# Reading a Helical Interface One Substitution at a Time

The target is an ArsR family transcriptional regulator from Bacteria, possibly one domain of the full protein.

Target sequence: MDRFSALAEPNRRRMMELIASNGEMASTDISNRFDISASAISQHLKVLREAELVSMEKRAQQRIYRVNPDGIEEMWEWLNDMRQYWNDRFDVLDKLLLKNKDG

Starting binder sequence: MTLKEMKERSVADFKRTADYVRKLIDIGVAADSDMVQEAVENMEVQKVVFVANPKYSEEDKAEFLQLHADAVAIIEEAVRKAQQ

Backbone model:
Amino acid sequence: MDRFSALAEPNRRRMMELIASNGEMASTDISNRFDISASAISQHLKVLREAELVSMEKRAQQRIYRVNPDGIEEMWEWLNDMRQYWNDRFDVLDKLLLKNKDG
Amino acid sequence: MTLKEMKERSVADFKRTADYVRKLIDIGVAADSDMVQEAVENMEVQKVVFVANPKYSEEDKAEFLQLHADAVAIIEEAVRKAQQ
Repeated sequence: MDRFSALAEPNRRRMMELIASNGEMASTDISNRFDISASAISQHLKVLREAELVSMEKRAQQRIYRVNPDGIEEMWEWLNDMRQYWNDRFDVLDKLLLKNKDG
Repeated sequence: MTLKEMKERSVADFKRTADYVRKLIDIGVAADSDMVQEAVENMEVQKVVFVANPKYSEEDKAEFLQLHADAVAIIEEAVRKAQQ
């Protein structure tokens, strides 16, 4: 799954923010912060890990998640590459609004 | 491109996206339309990528979160006005 699609879901965005602000988190601690099933949490974390946005380390009987800095940097680069796409859409709207004001 | 330049571009792009959403709502595009939702989603992804980035200071992240909160307030006001 590409990185943008991995962050299209609001719970996954909130998971990223939560993990980042705590430095690292066990999967059970992540589950306690959300009002969804542990199975759903596990699936979201799998999506984030497969997108390389988080890394997982097993410590004893716990799965510990951290934000993957390389994945975040690649996501930033992707957003930067999309700048022209968005700028074009902004320009189209601005031109339409200018025409309507003039007319 | 330097880290400073990358940060400045991210802040500027986020602001332009928020202005775009407000303008769409102001002219009557539905808040739940694909056009508005795609732009809102891009704005939310930009927030996550910024605040989850370990290269930015907590000071930079707090500043960006305030800009996001201000943008959300502008969008929410535009939506509220459109419902009147």

No laboratory binding measurements were used here: every structure and every effect described below is computed.

## The loop after helix 2

The first variant carried Asn53His. Residue 53 of the binder lies in the loop that follows its second helix. In the starting design, Asn53 packed against the target's Ile72 and formed a hydrogen bond with the target's Glu73.

The substitution was predicted to be helpful, scoring plainly above the starting design, and it was carried forward, so the baseline now had His53. Histidine kept both earlier contacts and added packing against the target's Trp76. The binder's Phe50 also came into contact with Trp76. A likely reason is that histidine offers a larger, aromatic surface to the tryptophan while staying polar enough to bond with the glutamate.

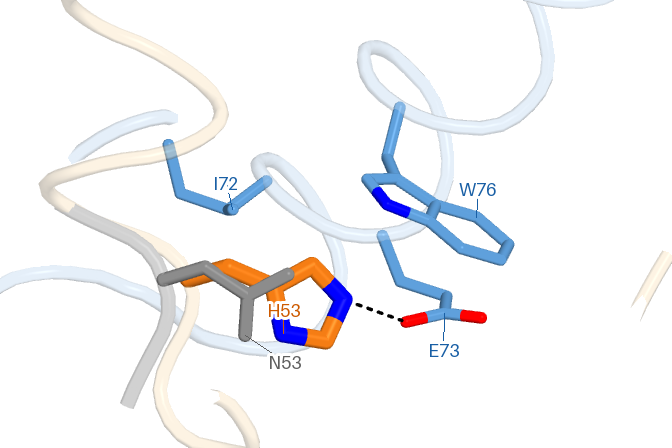
Asn53His with target residues Ile72, Glu73 and Trp76 in blue, the old side chain in gray and the new one in orange. Throughout, dashed lines are the polar contacts of just the one model drawn; only those that persist from model to model count as bonds in the text.

## The middle of helix 1

The next variant tested Asp13Ser, in the binder's first helix. Asp13 packed against the target's Arg83 and formed a salt bridge with it, a pairing of opposite charges.

This change was predicted to be harmless: the variant scored level with the baseline, which stayed as it was. Ser13 had no lasting contact with the target. Elsewhere, the binder's Arg9 gained a hydrogen bond to the target's Asn80, and its Ser10 gained one to Trp76. These new polar contacts may have made up for the lost salt bridge.

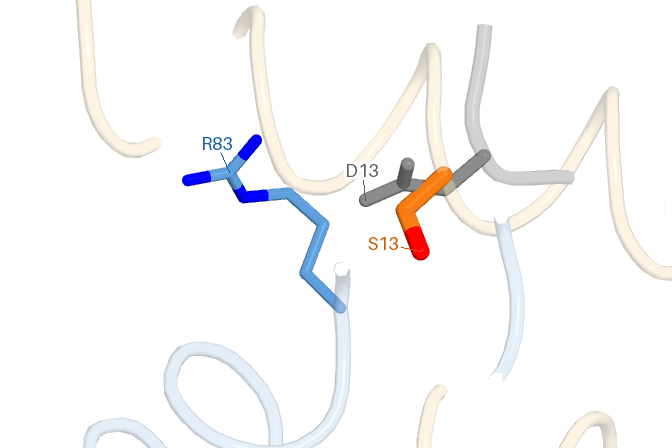
Asp13Ser, drawn with the target's Arg83.

## The end of helix 2

Ala52Asp placed a charged side chain near the end of the binder's second helix. The original Ala52 is small and nonpolar, and it packed against the target's Ile72.

The substitution was predicted to be strongly harmful, scoring far below the baseline, and was not kept. The model gave no reliable placement for this variant, so there are no new contacts to interpret. One plausible reason is that a negative charge is poorly suited to a spot facing a greasy isoleucine.

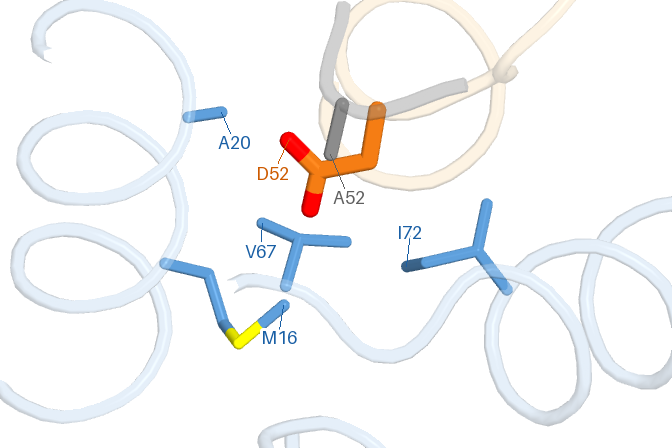
Ala52Asp laid onto the earlier design's pose, with target residues Met16, Ala20, Val67 and Ile72.

Ala52Pro was tried at the same position, again replacing the alanine that touched Ile72. Proline is nonpolar, like alanine, but its ring restricts the backbone.

It too scored far below the baseline and was set aside as predicted to be strongly harmful. Pro52 packed against the target's Ala20 instead of Ile72. Since proline tends to disrupt helices, the likely problem was strain in the binder's own backbone, not a lack of nonpolar surface.

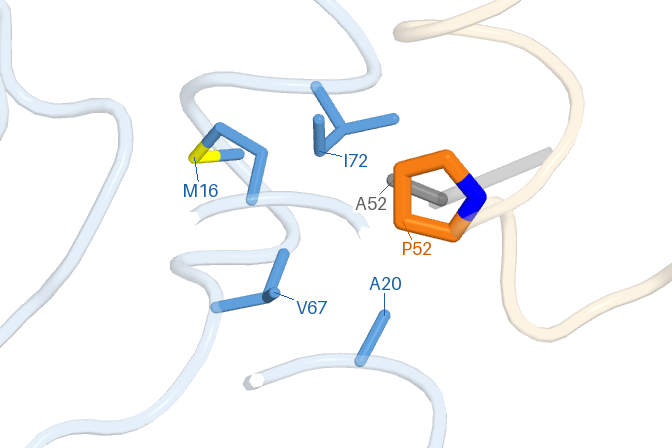
Ala52Pro, with target residues Met16, Ala20, Val67 and Ile72.

## The start of helix 1

Leu3Phe exchanged one nonpolar side chain for a larger, aromatic one at the beginning of the first helix. In the baseline, Leu3 packed against the target's Trp76.

The variant scored below the baseline; the change was predicted to be harmful, and leucine stayed. Phe3 held no steady contact with the target, so the packing on Trp76 was lost. The bulkier ring may simply not have fitted where leucine did.

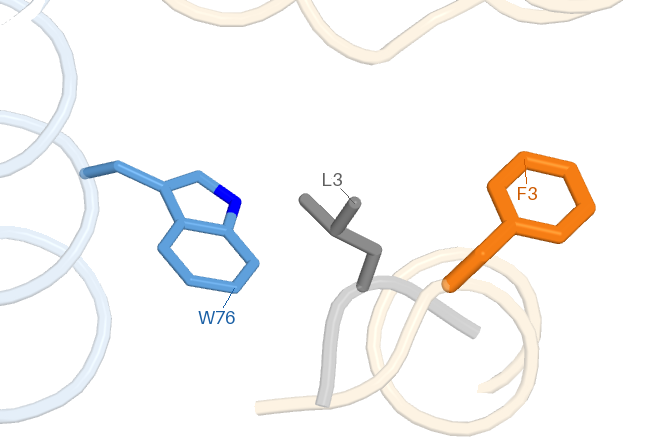
Leu3Phe beside the target's Trp76.

Further along the same helix, Arg9Tyr replaced a positively charged residue. Arg9 packed against the target's Arg83, even though the two side chains carry the same charge.

Predicted to be harmful, this variant also scored below the baseline, and Arg9 was retained. Tyr9 still packed against Arg83, and the like-charge pairing was gone. On paper that looks like a gain, so the listed contacts do not explain the result. It is a useful caution against judging a substitution by one unfavorable pair.

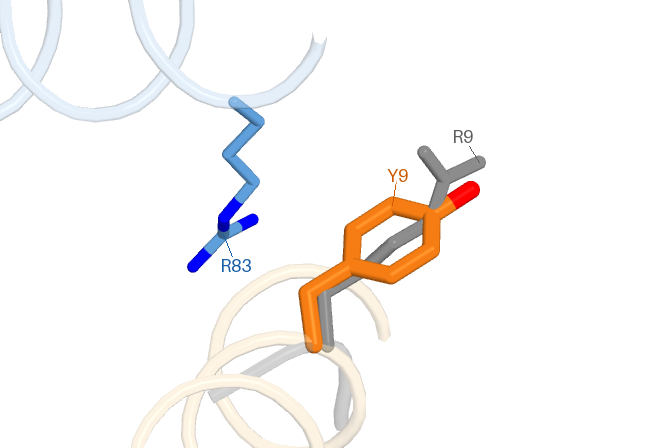
Arg9Tyr and the target's Arg83.

## The middle of helix 2

Lys47Tyr changed a residue in the binder's second helix that faces the target's Glu17. Lys47 met that glutamate through a salt bridge.

The variant scored plainly above the baseline. The substitution was predicted to be helpful and was carried forward, so the baseline now held both His53 and Tyr47. The tyrosine formed a hydrogen bond with Glu17 and also packed against it. In helix 1, Thr17 gained packing on the target's Phe90 and Tyr20 gained packing on Arg89, while a few contacts near the ends of that helix were lost. Tyrosine's broad, polar side chain probably allowed it to pack and bond at once, without needing a full charge.

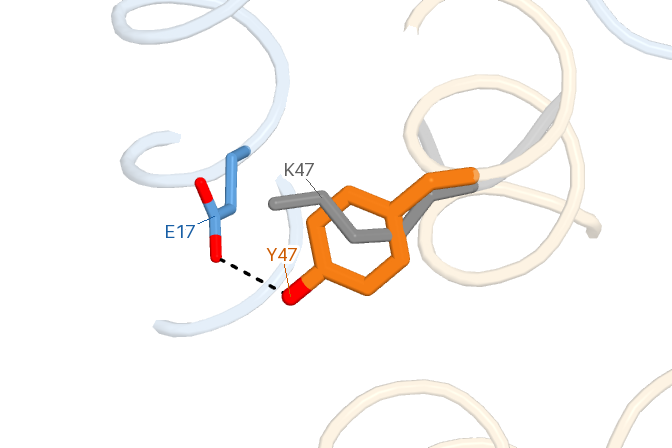
Lys47Tyr facing the target's Glu17.

Tyr47Asn then tested a smaller polar residue at the same place. The tyrosine it replaced both packed against Glu17 and hydrogen-bonded with it.

Here the score was about even with the baseline, a change predicted to be harmless, and Tyr47 stayed. Asn47 kept the hydrogen bond but not the packing. This suggests that an uncharged polar partner for Glu17 may be enough, with the aromatic ring optional.

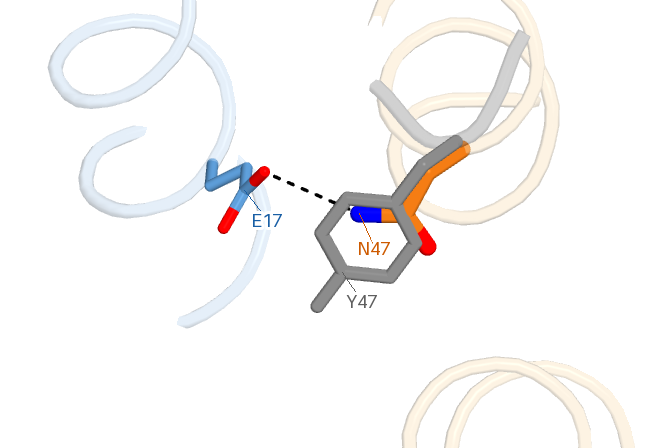
Tyr47Asn facing the target's Glu17.

## Helix 1 against the target's acidic patch

Arg16Met removed a positive charge from the first helix. Arg16 was a busy residue: it hydrogen-bonded with the target's Asn87, packed against Phe90, and formed salt bridges with Asp91 and Asp94.

Despite all that, the substitution was predicted to be harmless, with no clear difference from the baseline, which was left unchanged. Met16 kept only the packing on Phe90. Elsewhere, the binder's Lys55 gained a salt bridge with Glu73, and its Tyr56 gained a hydrogen bond to Trp76. The retained nonpolar packing, perhaps helped by these gains, may have offset the lost polar contacts.

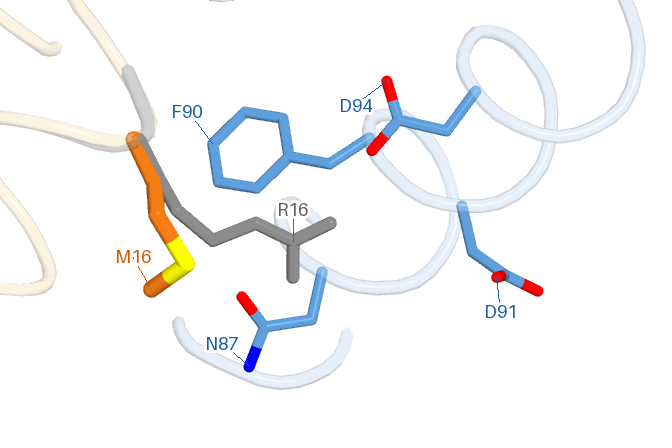
Arg16Met, with target residues Asn87, Phe90, Asp91 and Asp94.

## Back to the end of helix 2

Ala52Phe returned to position 52 with a large aromatic side chain. In the current baseline, Ala52 packed against the target's Val67 and Ile72.

The result was far below the baseline, a strongly harmful change by prediction, and alanine was kept. Phe52 actually touched more of the target, packing against Met16, Glu17, Ala20 and Ile72. In exchange, Tyr47 lost its packing on Glu17 and His53 lost its packing on Ile72. The ring was probably too large for this spot and pushed its neighbors out of place.

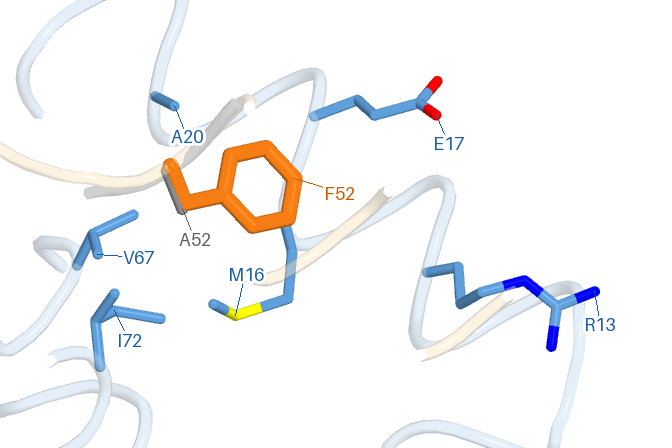
Ala52Phe, with target residues Arg13, Met16, Glu17, Ala20, Val67 and Ile72.

Just past the helix, in the loop, Pro54Ile swapped one nonpolar residue for another. Pro54 packed against the target's Pro69 and Ile72.

The two designs scored about the same, so the change was predicted to be harmless and the baseline stood. Ile54 kept its contact with Pro69 but not with Ile72. Both side chains are nonpolar, which may be most of what this position needs.

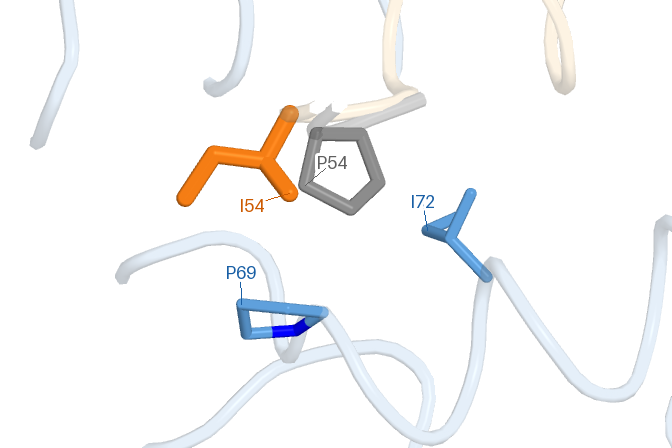
Pro54Ile, with target residues Pro69 and Ile72.

## The face of helix 2

Asn42Arg introduced a long, positively charged side chain in the second helix, where Asn42 packed against the target's Trp86.

This was predicted to be harmless, matching the baseline without improving on it, and Asn42 remained. Arg42 packed against the same tryptophan. Nearby, the binder's Glu38 exchanged a hydrogen bond with Tyr85 for a salt bridge with Arg89, a trade that may have roughly balanced out.

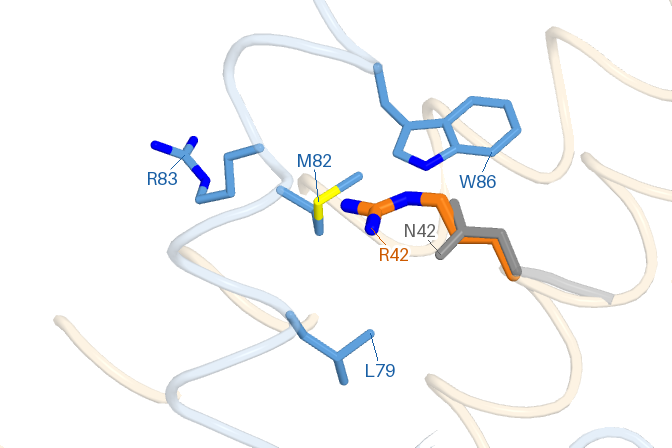
Asn42Arg, with target residues Leu79, Met82, Arg83 and Trp86.

Val45Tyr enlarged a nonpolar residue in the same helix. Val45 packed against the target's Phe4 and Leu7.

The variant scored below the baseline, a change predicted to be harmful, so valine was kept. Tyr45 preserved both packing contacts, and its side chain added a hydrogen bond to the backbone of Phe4. However, the binder's Glu41 lost its packing on Phe4 and Ala8. The extra bulk may have cost more through that neighbor than the new bond returned.

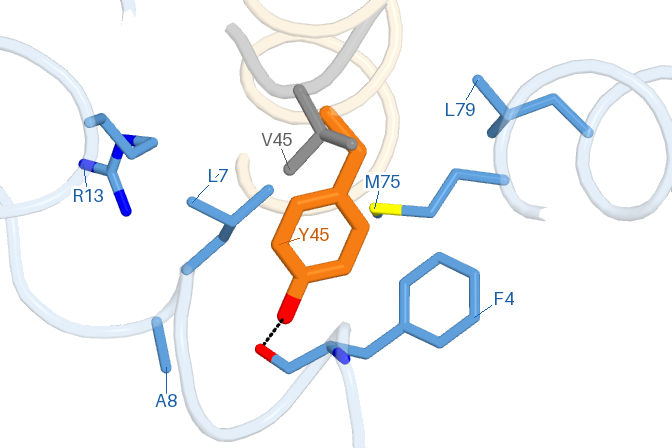
Val45Tyr, with target residues Phe4, Leu7, Ala8, Arg13, Met75 and Leu79.

Val49Ala went the other way, trimming a nonpolar side chain. Val49 packed against the target's Met75, Trp76 and Leu79.

This too was predicted to be harmful, scoring below the baseline, and Val49 was retained. Ala49 still touched Met75 and Trp76, and its backbone gained a hydrogen bond to Trp76, but contact with Leu79 was gone. The smaller side chain probably left part of this nonpolar surface poorly filled.

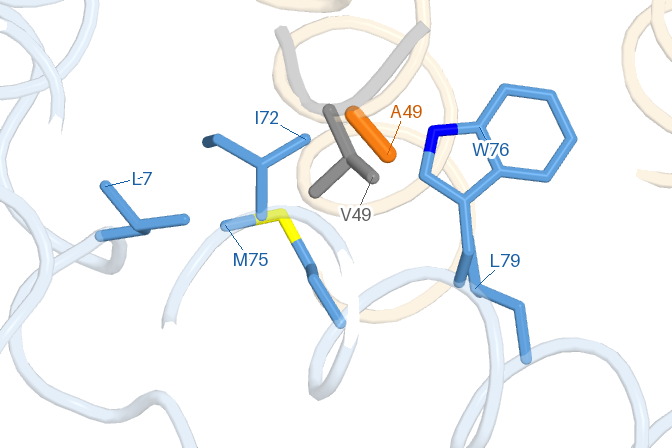
Val49Ala, with target residues Leu7, Ile72, Met75, Trp76 and Leu79.

Glu41Lys reversed the charge of a helix 2 residue that packed against the target's Phe4 and Ala8.

It scored on a par with the baseline, was predicted to be harmless, and was not carried forward. Lys41 packed against the same two residues. The carbon-rich part of either side chain can provide such packing, which may be why the sign of the charge mattered little.

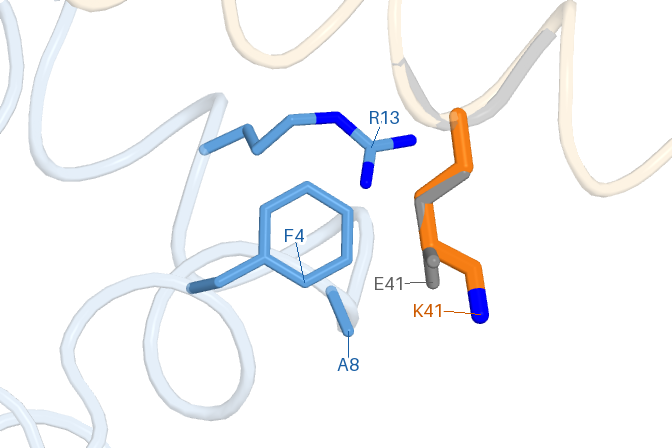
Glu41Lys, with target residues Phe4, Ala8 and Arg13.

## Helix 1 beside Trp76

Met6Arg replaced a nonpolar residue in the first helix with a charged one. Met6 packed against the target's Trp76.

The outcome was again level with the baseline: a change predicted to be harmless, with methionine left in place. Arg6 still packed against Trp76 and added a salt bridge with Glu73. That extra charge pairing may have been offset by the cost of drawing charged groups out of water.

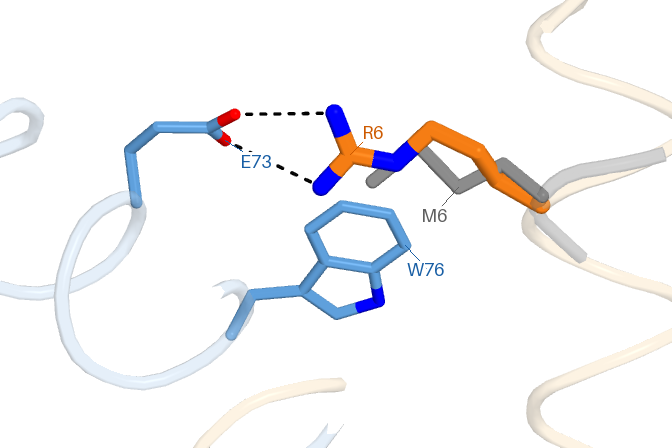
Met6Arg, with target residues Glu73 and Trp76.

## Helix 2 near the target's first helix

Glu41Asp kept the negative charge at position 41 but shortened the side chain. As before, Glu41 packed against the target's Phe4 and Ala8.

The score barely moved, so this variant was predicted to be harmless and Glu41 stayed in the baseline. Asp41 gave up both packing contacts and formed a salt bridge with the target's Arg13 instead. One kind of contact may have paid for the other.

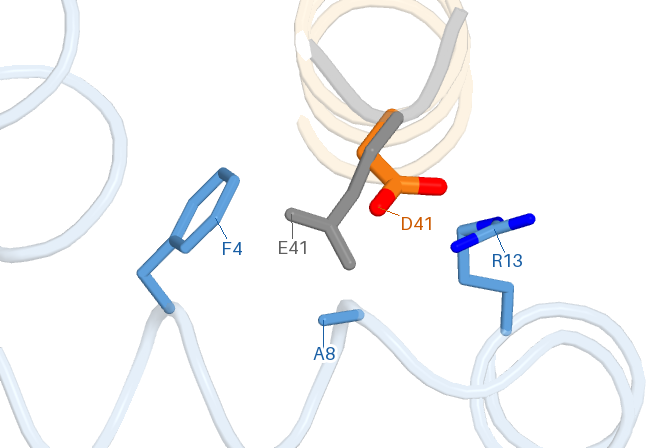
Glu41Asp, with target residues Phe4, Ala8 and Arg13.

## The best design overall

The highest-scoring design was Asn53His/Lys47Tyr, the starting binder with those two substitutions. Each was predicted to be helpful when it was added, and together they scored far above the start.

Final binder sequence: MTLKEMKERSVADFKRTADYVRKLIDIGVAADSDMVQEAVENMEVQYVVFVAHPKYSEEDKAEFLQLHADAVAIIEEAVRKAQQ

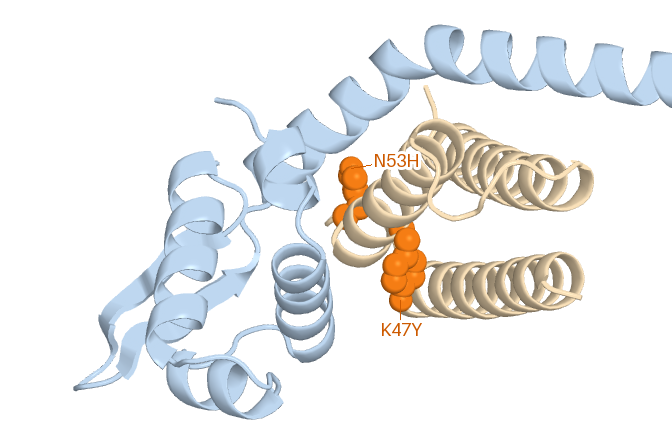
The whole final complex, with the target in pale blue, the binder in pale orange, and His53 and Tyr47 as orange spheres.

## What this target wants from a binder

The predictions favor a two-helix binder whose second helix does much of the close nonpolar packing. Position 52 was the most sensitive one tested: small, nonpolar alanine was favored there, while charged, helix-disrupting and bulky replacements all scored far lower. Positions 45 and 49 favored valine, since a larger residue at the first and a smaller one at the second were each predicted to be harmful. Leucine was similarly favored over phenylalanine at position 3.

At the target's polar spots, the predictions favor side chains that combine surface with hydrogen bonding. Histidine at 53 can reach Glu73, Ile72 and Trp76. At 47, facing Glu17, tyrosine scored above lysine, and asparagine did about as well as tyrosine. Arginine at 9 was favored over tyrosine, for reasons the contacts do not reveal.

Positions 6, 13, 16, 41, 42 and 54 tolerated the changes tried, which makes them reasonable places to adjust other properties. Their lost or gained salt bridges brought no clear predicted change, so adding charge alone is a weak strategy here. Above all, the predictions advise against crowding the end of helix 2, even when a larger side chain appears to touch more of the target. Whether any of these designs truly binds remains unknown.